Mutating a minibinder against a MOSC domain-containing protein

The target is a MOSC domain-containing protein from Pseudomonadota.

Target sequence: MNAVVKELITYPVKGLSGQQLETVKLEESRGFPLDRAFAFARYDSGMDPANPRPMPKSRFLVLARDAALARLNTRLDTTTKQLFIQDGGENLVFDCATDEGMAEAAHFLSTVVGLEADKTPNFIDGGDLRFTDVCMTSPQYMHAISIINLASVRALSEAIGRDVDPHRFRGNLLIDGWEAFSELEALDREVEVNGVKLRILQRTRRCPATQVNLQTAERDLDVPALIEEHFGHRDMGVYAEVLTGGDIKVGDAVGSL

Starting binder: MRISLDAIEDEDAGGALLNLNSESRRQIAEAAREHAGKDAVVDLTLVDEDGRKLRIRVRFTKR

Modelled complex:
């Protein structure tokens, strides 16, 4: 009966590692703090770093196009804009508050993903923008949070006989205790977590980013096709908007759907 | 300028290096400003968010 918050994760830089949180403060009509607030825009994206705007995900370094990014473990200190990157035994720090640091980070990532020397991406500080996959739809969707029902991920794992890492889905709020796939039938319903009220907006249709194994950086499972084969759709999780803000922590009880 | 971190004592420091506390991150930033534009190596004692103390070689490579 009682569902619980299992994990809280923010992804400050689009396409790079998630950062675990024990608690999060949510505000009405806003997503997780600084979630996808930063990105590396491709050399030909048309992005002006001094005047950023929402763009399709293909204009950025993303796992859907750049599986090698999963080789990295990263952390952005959103206060200082220091970007820490581990690549195997190498531990690097880039000061993305400076032009030099942004350029060095972009150059490093271009070598990781195999870009030509003259196709180095640009580090983008989006300000109030969030470079989520749905940022082009509307401000409501740009600031939506991603909810993953862990029971749905387990159902997929059982159906295919392989363990599917729920982090492939890059969700913010990972919940356990709902019936598998029940969230997909709950559009427009409200969910309460410790006084925070969320409204489910849309199923999250999965893309090739979910094919990437986060340990090996290989596309080892065609997750969207496997979901479709076994369940008749390509969705895992939902987007939700925050109707009433407040604090959520790991272990908080989650209302039923 | 490229900044790299190497644990001096233990090889199992990787997770801690991604989770350095705010004072340790400030120390790295301060050392970077001090050595701007120059090759340098500085050994620091840094601390992660769990309080683990690490001896870290910070290498600044101008390029």
């Amino acid at each position: 009966m009682n569902a619980v918050v299992k994990e809280l994760i923010t992804y400050p830089v689009k396409g790079l590692s998630g950062q675990q949180l024990e608690t999060v403060k949510l505000e009405e009509s806003r997503g997780f703090p600084l979630d996808r607030a930063f990105a590396f825009a491709r050399y030909d994206s048309g992005m002006d770093p001094a005047n950023p705007r929402p763009m399709p995900k293909s204009r950025f370094l993303v796992l859907a196009r750049d599986a090698a990014l999963a080789r990295l473990n990263t952390r952005l200190d959103t206060t200082t804009k220091q970007l820490f990157i581990q690549d195997g035994g190498e531990n690097l720090v880039f000061d993305c508050a400076t032009d030099e640091g942004m350029a060095e980070a972009a150059h490093f990532l271009s070598t990781v993903v195999g870009l030509e020397a003259d196709k180095t991406p640009n580090f983008i500080d989006g300000g109030d923008l969030r470079f989520t996959d749905v940022c082009m739809t509307s401000p409501q969707y740009m600031h939506a949070i991603s909810i993953i029902n862990l029971a749905s991920v387990r159902a997929l794992s059982e159906a295919i006989g392989r363990d599917v890492d729920p982090h492939r889905f890059r969700g913010n709020l990972l919940i356990d205790g709902w019936e598998a796939f029940s969230e997909l039938e709950a559009l427009d319903r409200e969910v309460e977590v410790n006084g925070v009220k969320l409204r489910i907006l849309q199923r999250t249709r999965r893309c090739p980013a979910t094919q990437v194994n986060l340990q090996t950086a290989e596309r080892d499972l065609d997750v969207p096709a496997l979901i479709e084969e076994h369940f008749g759709h390509r969705d895992m999780g939902v987007y939700a908007e925050v109707l009433t803000g407040g604090d959520i922590k790991v272990g908080d009880a989650v209302g039923s759907l | 300028m490229r900044i790299s971190l190497d644990a001096i004592e233990d090889e199992d420091a990787g997770g801690a290096l991604l989770n350095l506390n705010s004072e340790s991150r400030r120390q790295i930033a301060e050392a970077a400003r001090e050595h701007a534009g120059k090759d340098a190596v500085v050994d620091l004692t840094l601390v992660d968010e769990d309080g683990r103390k690490l001896r870290i070689r910070v290498r600044f490579t101008k390029r």

All structures and outcomes here are computed predictions, and none has been confirmed by experiment.

1. The starting binder is our working design, and it first receives Ile3Arg/Leu5Val/Gly15Gln/Ile28Ala. On its first strand, Ile3 and Leu5 pair backbones with target Val93 and Asn91. Leu5 and Ile28 rest against target Phe84, while Gly15 grazes target Gln86. Introducing these mutations sharply decreases predicted affinity and leaves no reliable pose. Losing hydrophobic packing is a plausible cause, though no single mutation can be blamed.

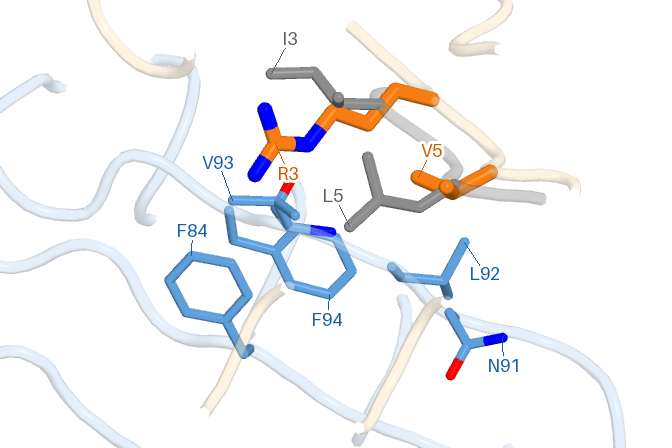
Ile3Arg/Leu5Val near target Phe84, Asn91 and Val93, with old side chains gray, new ones orange and target residues blue. In every panel, a dashed line is a polar contact in that particular model; the description keeps to bonds found in a majority of the models.

2. Leu20Tyr/Arg63Asn changes two loop residues: Leu20 brushes target Arg75 and Phe84, and Arg63 just reaches target Glu104. The predicted call is much worse, with the binder's placement uncertain. Such light contacts do not explain so large a loss.

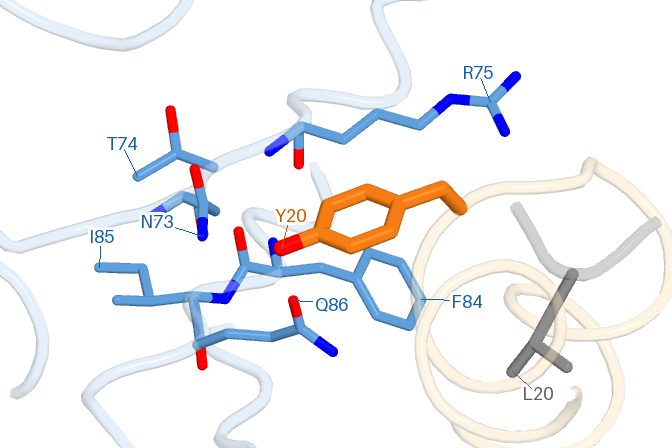
Leu20Tyr near target Arg75, Phe84 and Gln86.

3. Leu20Asp alters only that leucine bordering target Arg75 and Phe84. In this variant, modelled binding is far weaker than in the working design, and no clear pose emerges. An acid might pair with the arginine, but the position seems to prefer an aliphatic side chain.

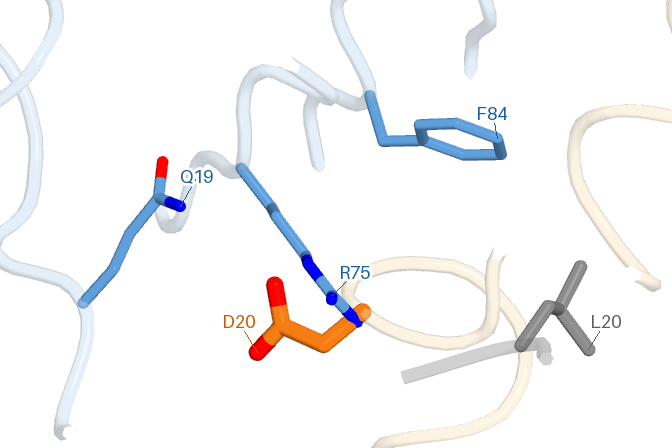
Leu20Asp with target Gln19, Arg75 and Phe84.

4. Met1Lys/Ile3Leu changes the binder's N-terminus, where Met1 makes a backbone hydrogen bond to target Glu100 and Ile3 lies against target Val93. Under this pair, predicted binding is much worse and the docking is unresolved. Leucine lacks the beta branching that favors a strand, which may matter, but so may the added charge.

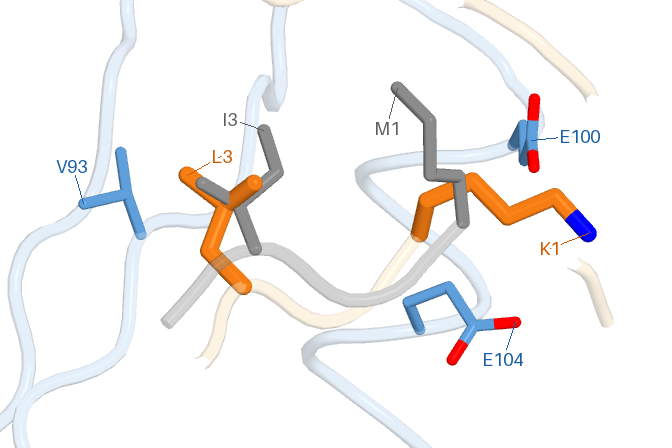
Met1Lys/Ile3Leu with target Val93, Glu100 and Glu104.

5. Ile3Phe/Glu49Lys replaces the isoleucine paired with target Val93 and a loop glutamate that skims target Arg75. Introducing them leaves predicted affinity about unchanged, and neither is kept. The pose shifts: Phe3 pairs with target Asn91 and contacts Leu92 and Val93, while binder Met1 takes over the pairing with Val93. Binder Leu5 loses its backbone pairing and its contact with target Phe84. The strand apparently slips into another, comparable register.

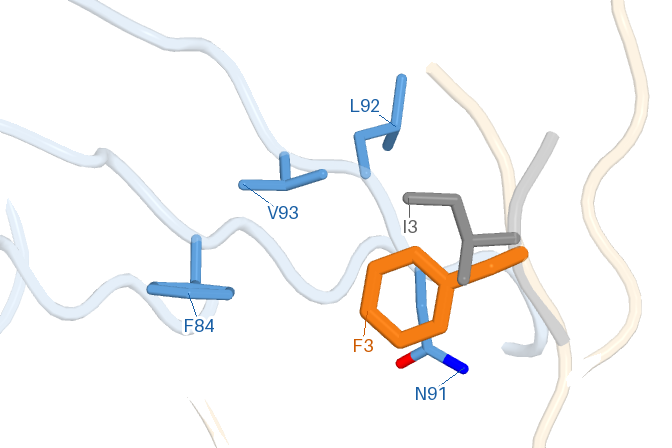
Ile3Phe with target Asn91, Leu92 and Val93, the old binder laid onto the new pose.

6. Next comes Arg2Lys/Ile3Met/Leu20Phe/Arg25Ala. Binder Arg2 and Arg25 form salt bridges with target Glu90 and Asp77 respectively, Ile3 meets target Val93, and Leu20 grazes target Phe84, which Arg25 also leans on. The computed verdict is much worse, without a dependable pose. Alanine can supply neither the charge nor the reach of Arg25, which may account for part of the loss.

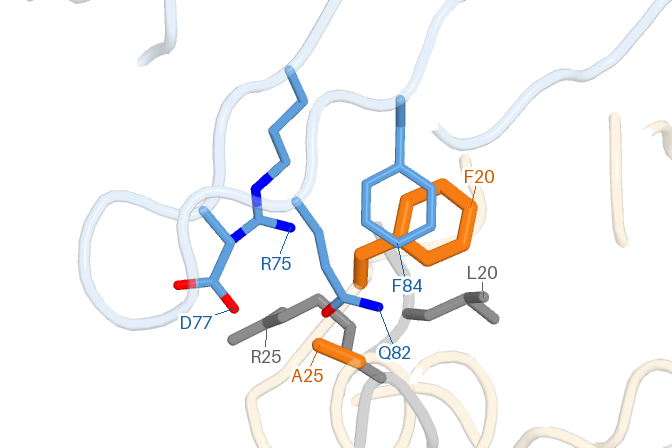
Leu20Phe/Arg25Ala with target Arg75, Asp77, Gln82 and Phe84.

7. Leu18Arg/Arg25Leu/Ile28Met/Glu49Lys centers on target Phe84, which Leu18, Arg25 and Ile28 all touch; Leu18 and, faintly, Glu49 also meet target Arg75. In this variant, predicted binding is far weaker, with no trustworthy pose. Added positive charge near Arg75 and removal of the bridge to target Asp77 could both contribute.

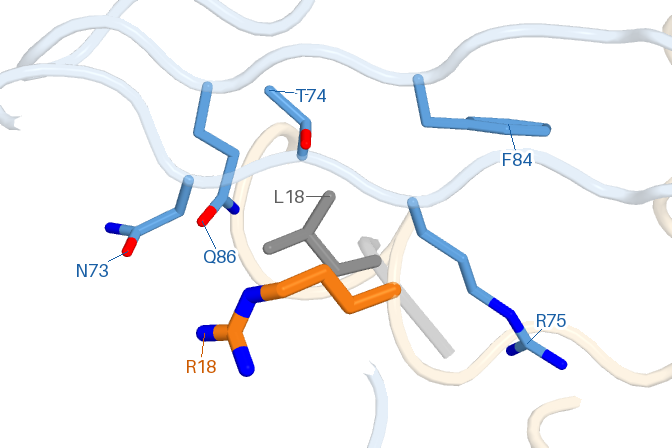
Leu18Arg with target Asn73, Arg75, Phe84 and Gln86.

8. Ile28Val trims one carbon from a residue on the binder's second helix that sits against target Phe84. Under this mutation, modelled binding is much worse and the binder has no settled position. Perhaps the interface, as it stands, has too little other packing to absorb a small loss.

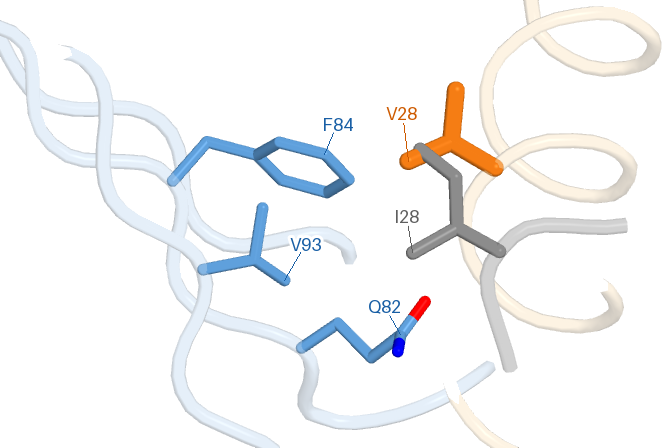
Ile28Val with target Gln82, Phe84 and Val93.

9. Arg2Glu/Leu18Val/Ile28Ser/Arg63His changes the partner of target Glu90, two residues on target Phe84, and the C-terminal residue near target Glu104. Introducing the set greatly decreases expected affinity, and the pose is uncertain. Repulsion from Glu90 and poorer cover for Phe84 are both reasonable suspects.

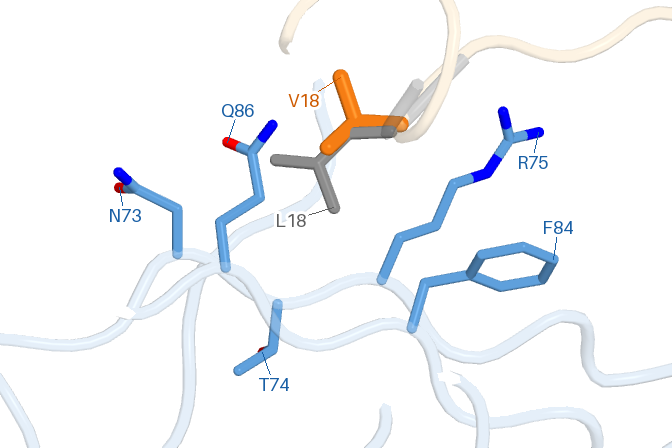
Leu18Val with target Asn73, Thr74, Arg75, Phe84 and Gln86.

10. Leu18Val alone shortens a loop residue that spans target Asn73, Thr74, Arg75, Phe84 and Gln86. The predicted call is worse, again with no reliable pose. Valine probably cannot reach across this patch. The drop is smaller than in design 9, suggesting that the other mutations there added harm.

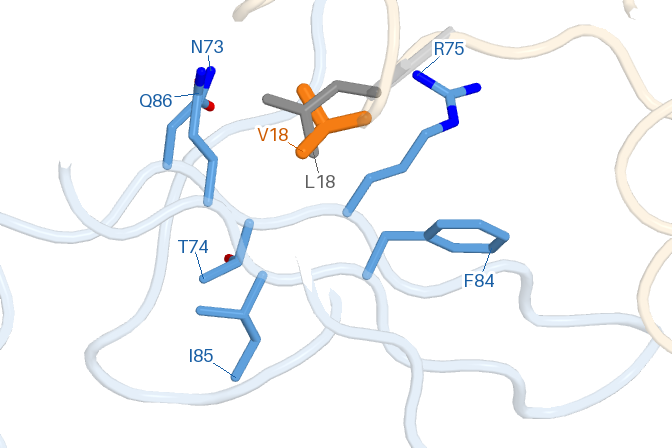
Leu18Val with target Asn73, Arg75, Phe84, Ile85 and Gln86.

11. In Asn19Lys/Ala32Ile, the original Asn19 hydrogen-bonds to target Arg75, while Ala32, on the second helix, has no lasting target contact. In this variant, predicted binding is far stronger, and it becomes the working design. Ile32 now reaches target Val93 and Asp95, whereas Lys19 only grazes Arg75. Binder Met1 also gains a backbone hydrogen bond to target Glu104. The added packing from Ile32 is the likelier source of the gain, although the two mutations are not separated.

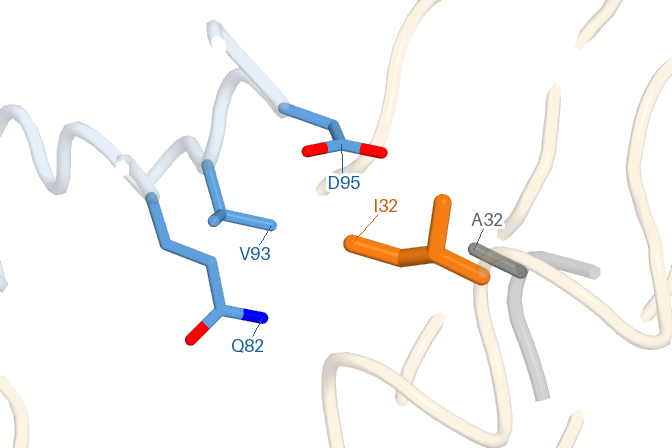
Ala32Ile with target Gln82, Val93 and Asp95.

12. Leu18Ser/Ala29Tyr replaces the leucine lying on target Asn73, Phe84 and Gln86, and an alanine that scarcely meets target Gln82. Under this pair, computed binding is much worse, with no clear placement. Serine would give up the leucine's packing, in line with design 10, and tyrosine may crowd the interface.

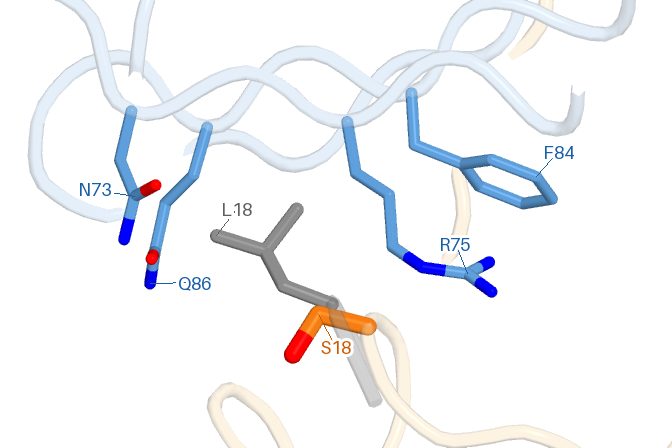
Leu18Ser with target Asn73, Arg75, Phe84 and Gln86.

13. Ile3Thr/Gly14Met/Arg25Glu/Glu49Asp involves Ile3 on target Val93, Gly14 with its backbone hydrogen bond to target Gln86, and Arg25 bridging to target Asp77. Glu49 now forms a salt bridge with target Arg75. Introducing these mutations steeply decreases predicted affinity and leaves the pose unresolved. A glutamate facing Asp77 is a likely liability, though the others may contribute.

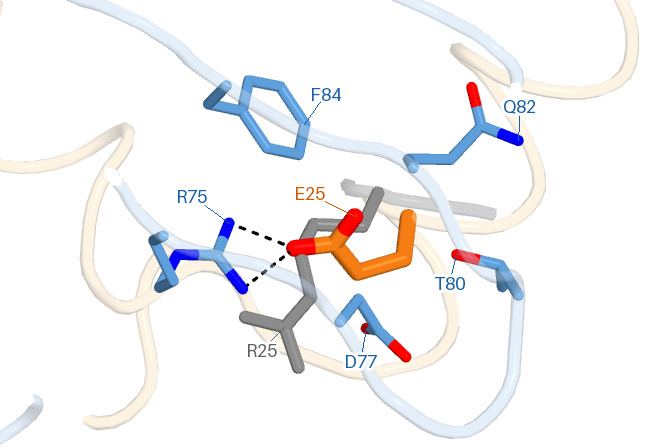
Arg25Glu with target Arg75, Asp77, Gln82 and Phe84.

14. Arg25Lys exchanges the arginine that bridges to target Asp77 and lies on Phe84, close to the like-charged target Arg75. In this variant, modelled binding is about as strong as in the working design, which keeps its arginine. Lysine preserves the bridge, the packing and a backbone hydrogen bond to target Gln82. A long, positive side chain therefore seems sufficient here.

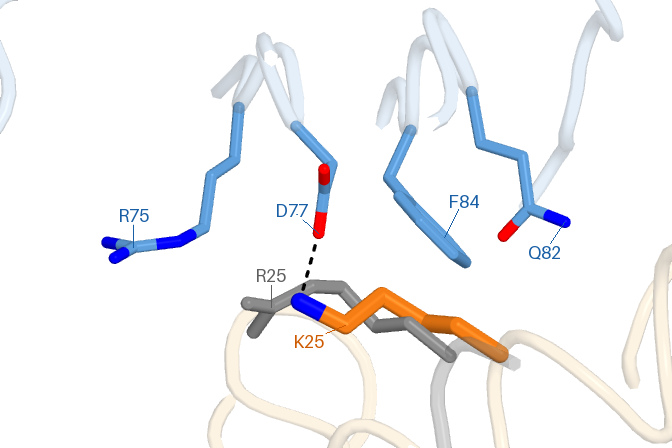
Arg25Lys with target Arg75, Asp77, Gln82 and Phe84.

15. Glu9Thr/Ala16Leu/Leu17Ile/Ile32Ala changes two residues without stable target contacts, along with Leu17 on target Asn91 and Ile32 on target Val93 and Asp95. Under these mutations, predicted binding is much worse. Ile17 still meets Asn91, and Thr9 and Leu16 find no partner, but Ala32 loses hold of the target. That points to position 32, without isolating it.

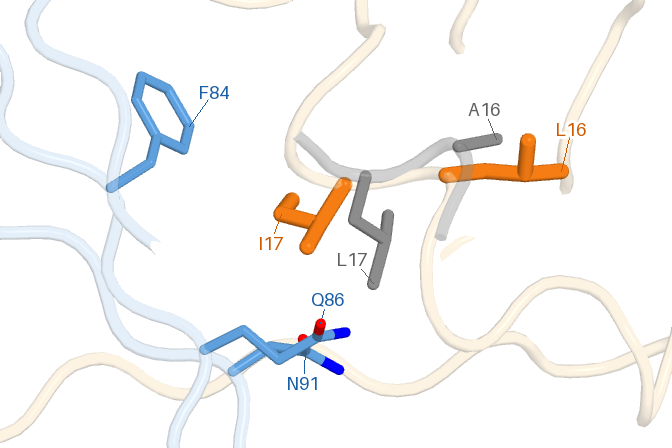
Ala16Leu/Leu17Ile with target Phe84, Gln86 and Asn91.

16. Leu17Ile alone reshapes the first-helix residue that touches target Asn91. Introducing it increases predicted affinity, and it is carried forward. Ile17 keeps the same partner, and binder Leu18 loses a backbone hydrogen bond to target Arg75, so the contacts do not explain the gain. The loss in design 15 presumably came from its other mutations.

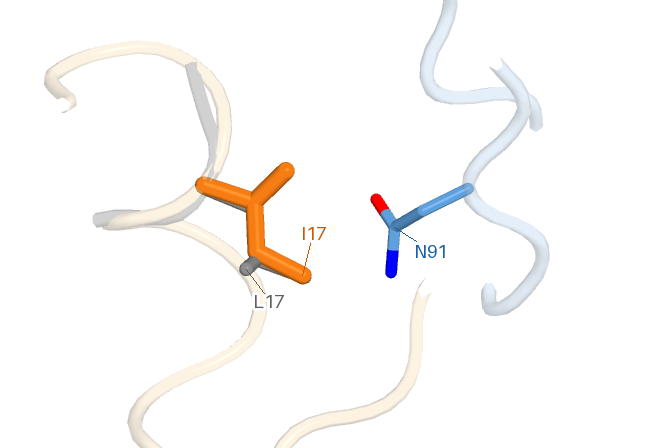
Leu17Ile beside target Asn91.

17. Ile32Trp/Arg63Asp replaces the isoleucine against target Val93 and Asp95, and an arginine that now forms a salt bridge with target Glu104. The computed call is much worse, with no dependable pose. Tryptophan may be too bulky for the site, and aspartate may repel Glu104; either could be responsible.

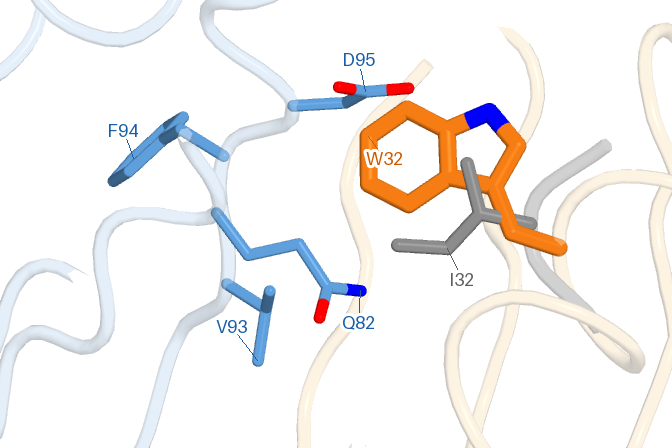
Ile32Trp with target Gln82, Val93, Phe94 and Asp95.

18. In Asp6Thr/Gly15Glu/Glu23Ala/Ile28Val, the original Asp6 and Glu23 have no steady partner, Gly15 brushes target Gln86, and Ile28 rests on target Phe84. In this variant, predicted binding is stronger, and all four mutations are kept. Val28 still reaches Phe84, the other three add no contacts, and binder Leu5 trades Phe84 for packing against target Asn91 and Leu92. Ile28Val was very costly in design 8, so context matters: Ile32, a helical turn away, may now provide support, or the accompanying mutations may compensate.

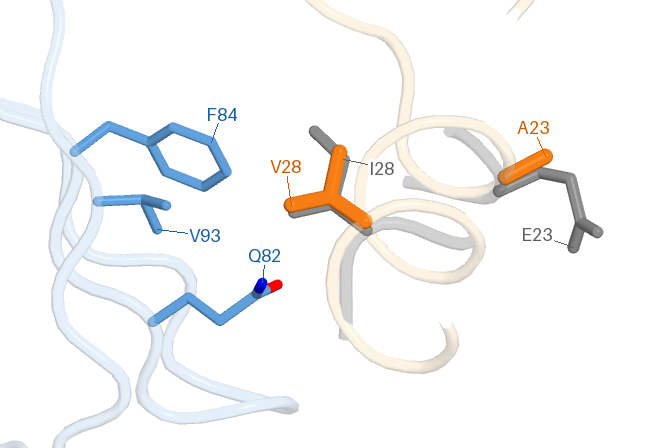
Glu23Ala/Ile28Val with target Gln82, Phe84 and Val93.

Design 18 is the best overall, with a confidently modelled interface and far better predicted binding than the start. It carries Asp6Thr/Gly15Glu/Leu17Ile/Asn19Lys/Glu23Ala/Ile28Val/Ala32Ile.

Final binder: MRISLTAIEDEDAGEAILKLNSASRRQVAEAIREHAGKDAVVDLTLVDEDGRKLRIRVRFTKR

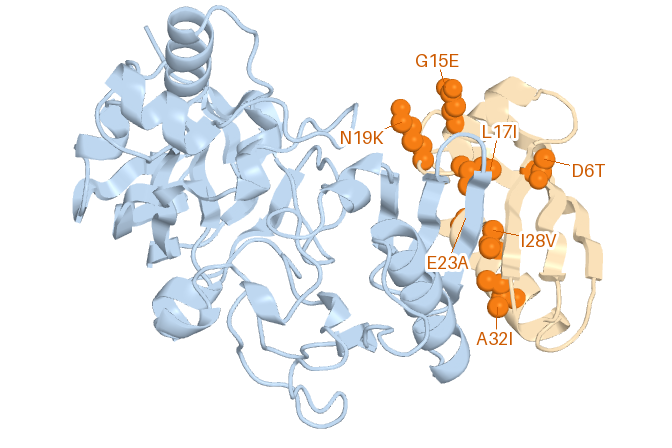
The final complex, with the target pale blue, the binder pale orange and side chains that differ from the start as orange spheres.

The predictions favor a binder whose first strand pairs with target Val93 and Asn91 through hydrophobic residues at positions 3 and 5, with aliphatic side chains covering the neighboring sheet. That means leucine at 18 against target Phe84, isoleucine at 17 on target Asn91, and probably isoleucine at 32 over target Val93 and Asp95. Position 28 takes isoleucine or, in the final context, valine, and position 20 fares best as leucine despite its slight contact.

Around this core, they favor arginine or lysine at binder position 25 facing target Asp77. The best design also bridges Arg2 to target Glu90 and Glu49 to target Arg75, though neither was tested alone. The clearest things to avoid are shortening Leu18 and placing aspartate at 20. On the weaker evidence of combined mutations, the predictions also disfavor removing the positive charge at 25, acids at 2 or 63, and a very small or very bulky residue at 32.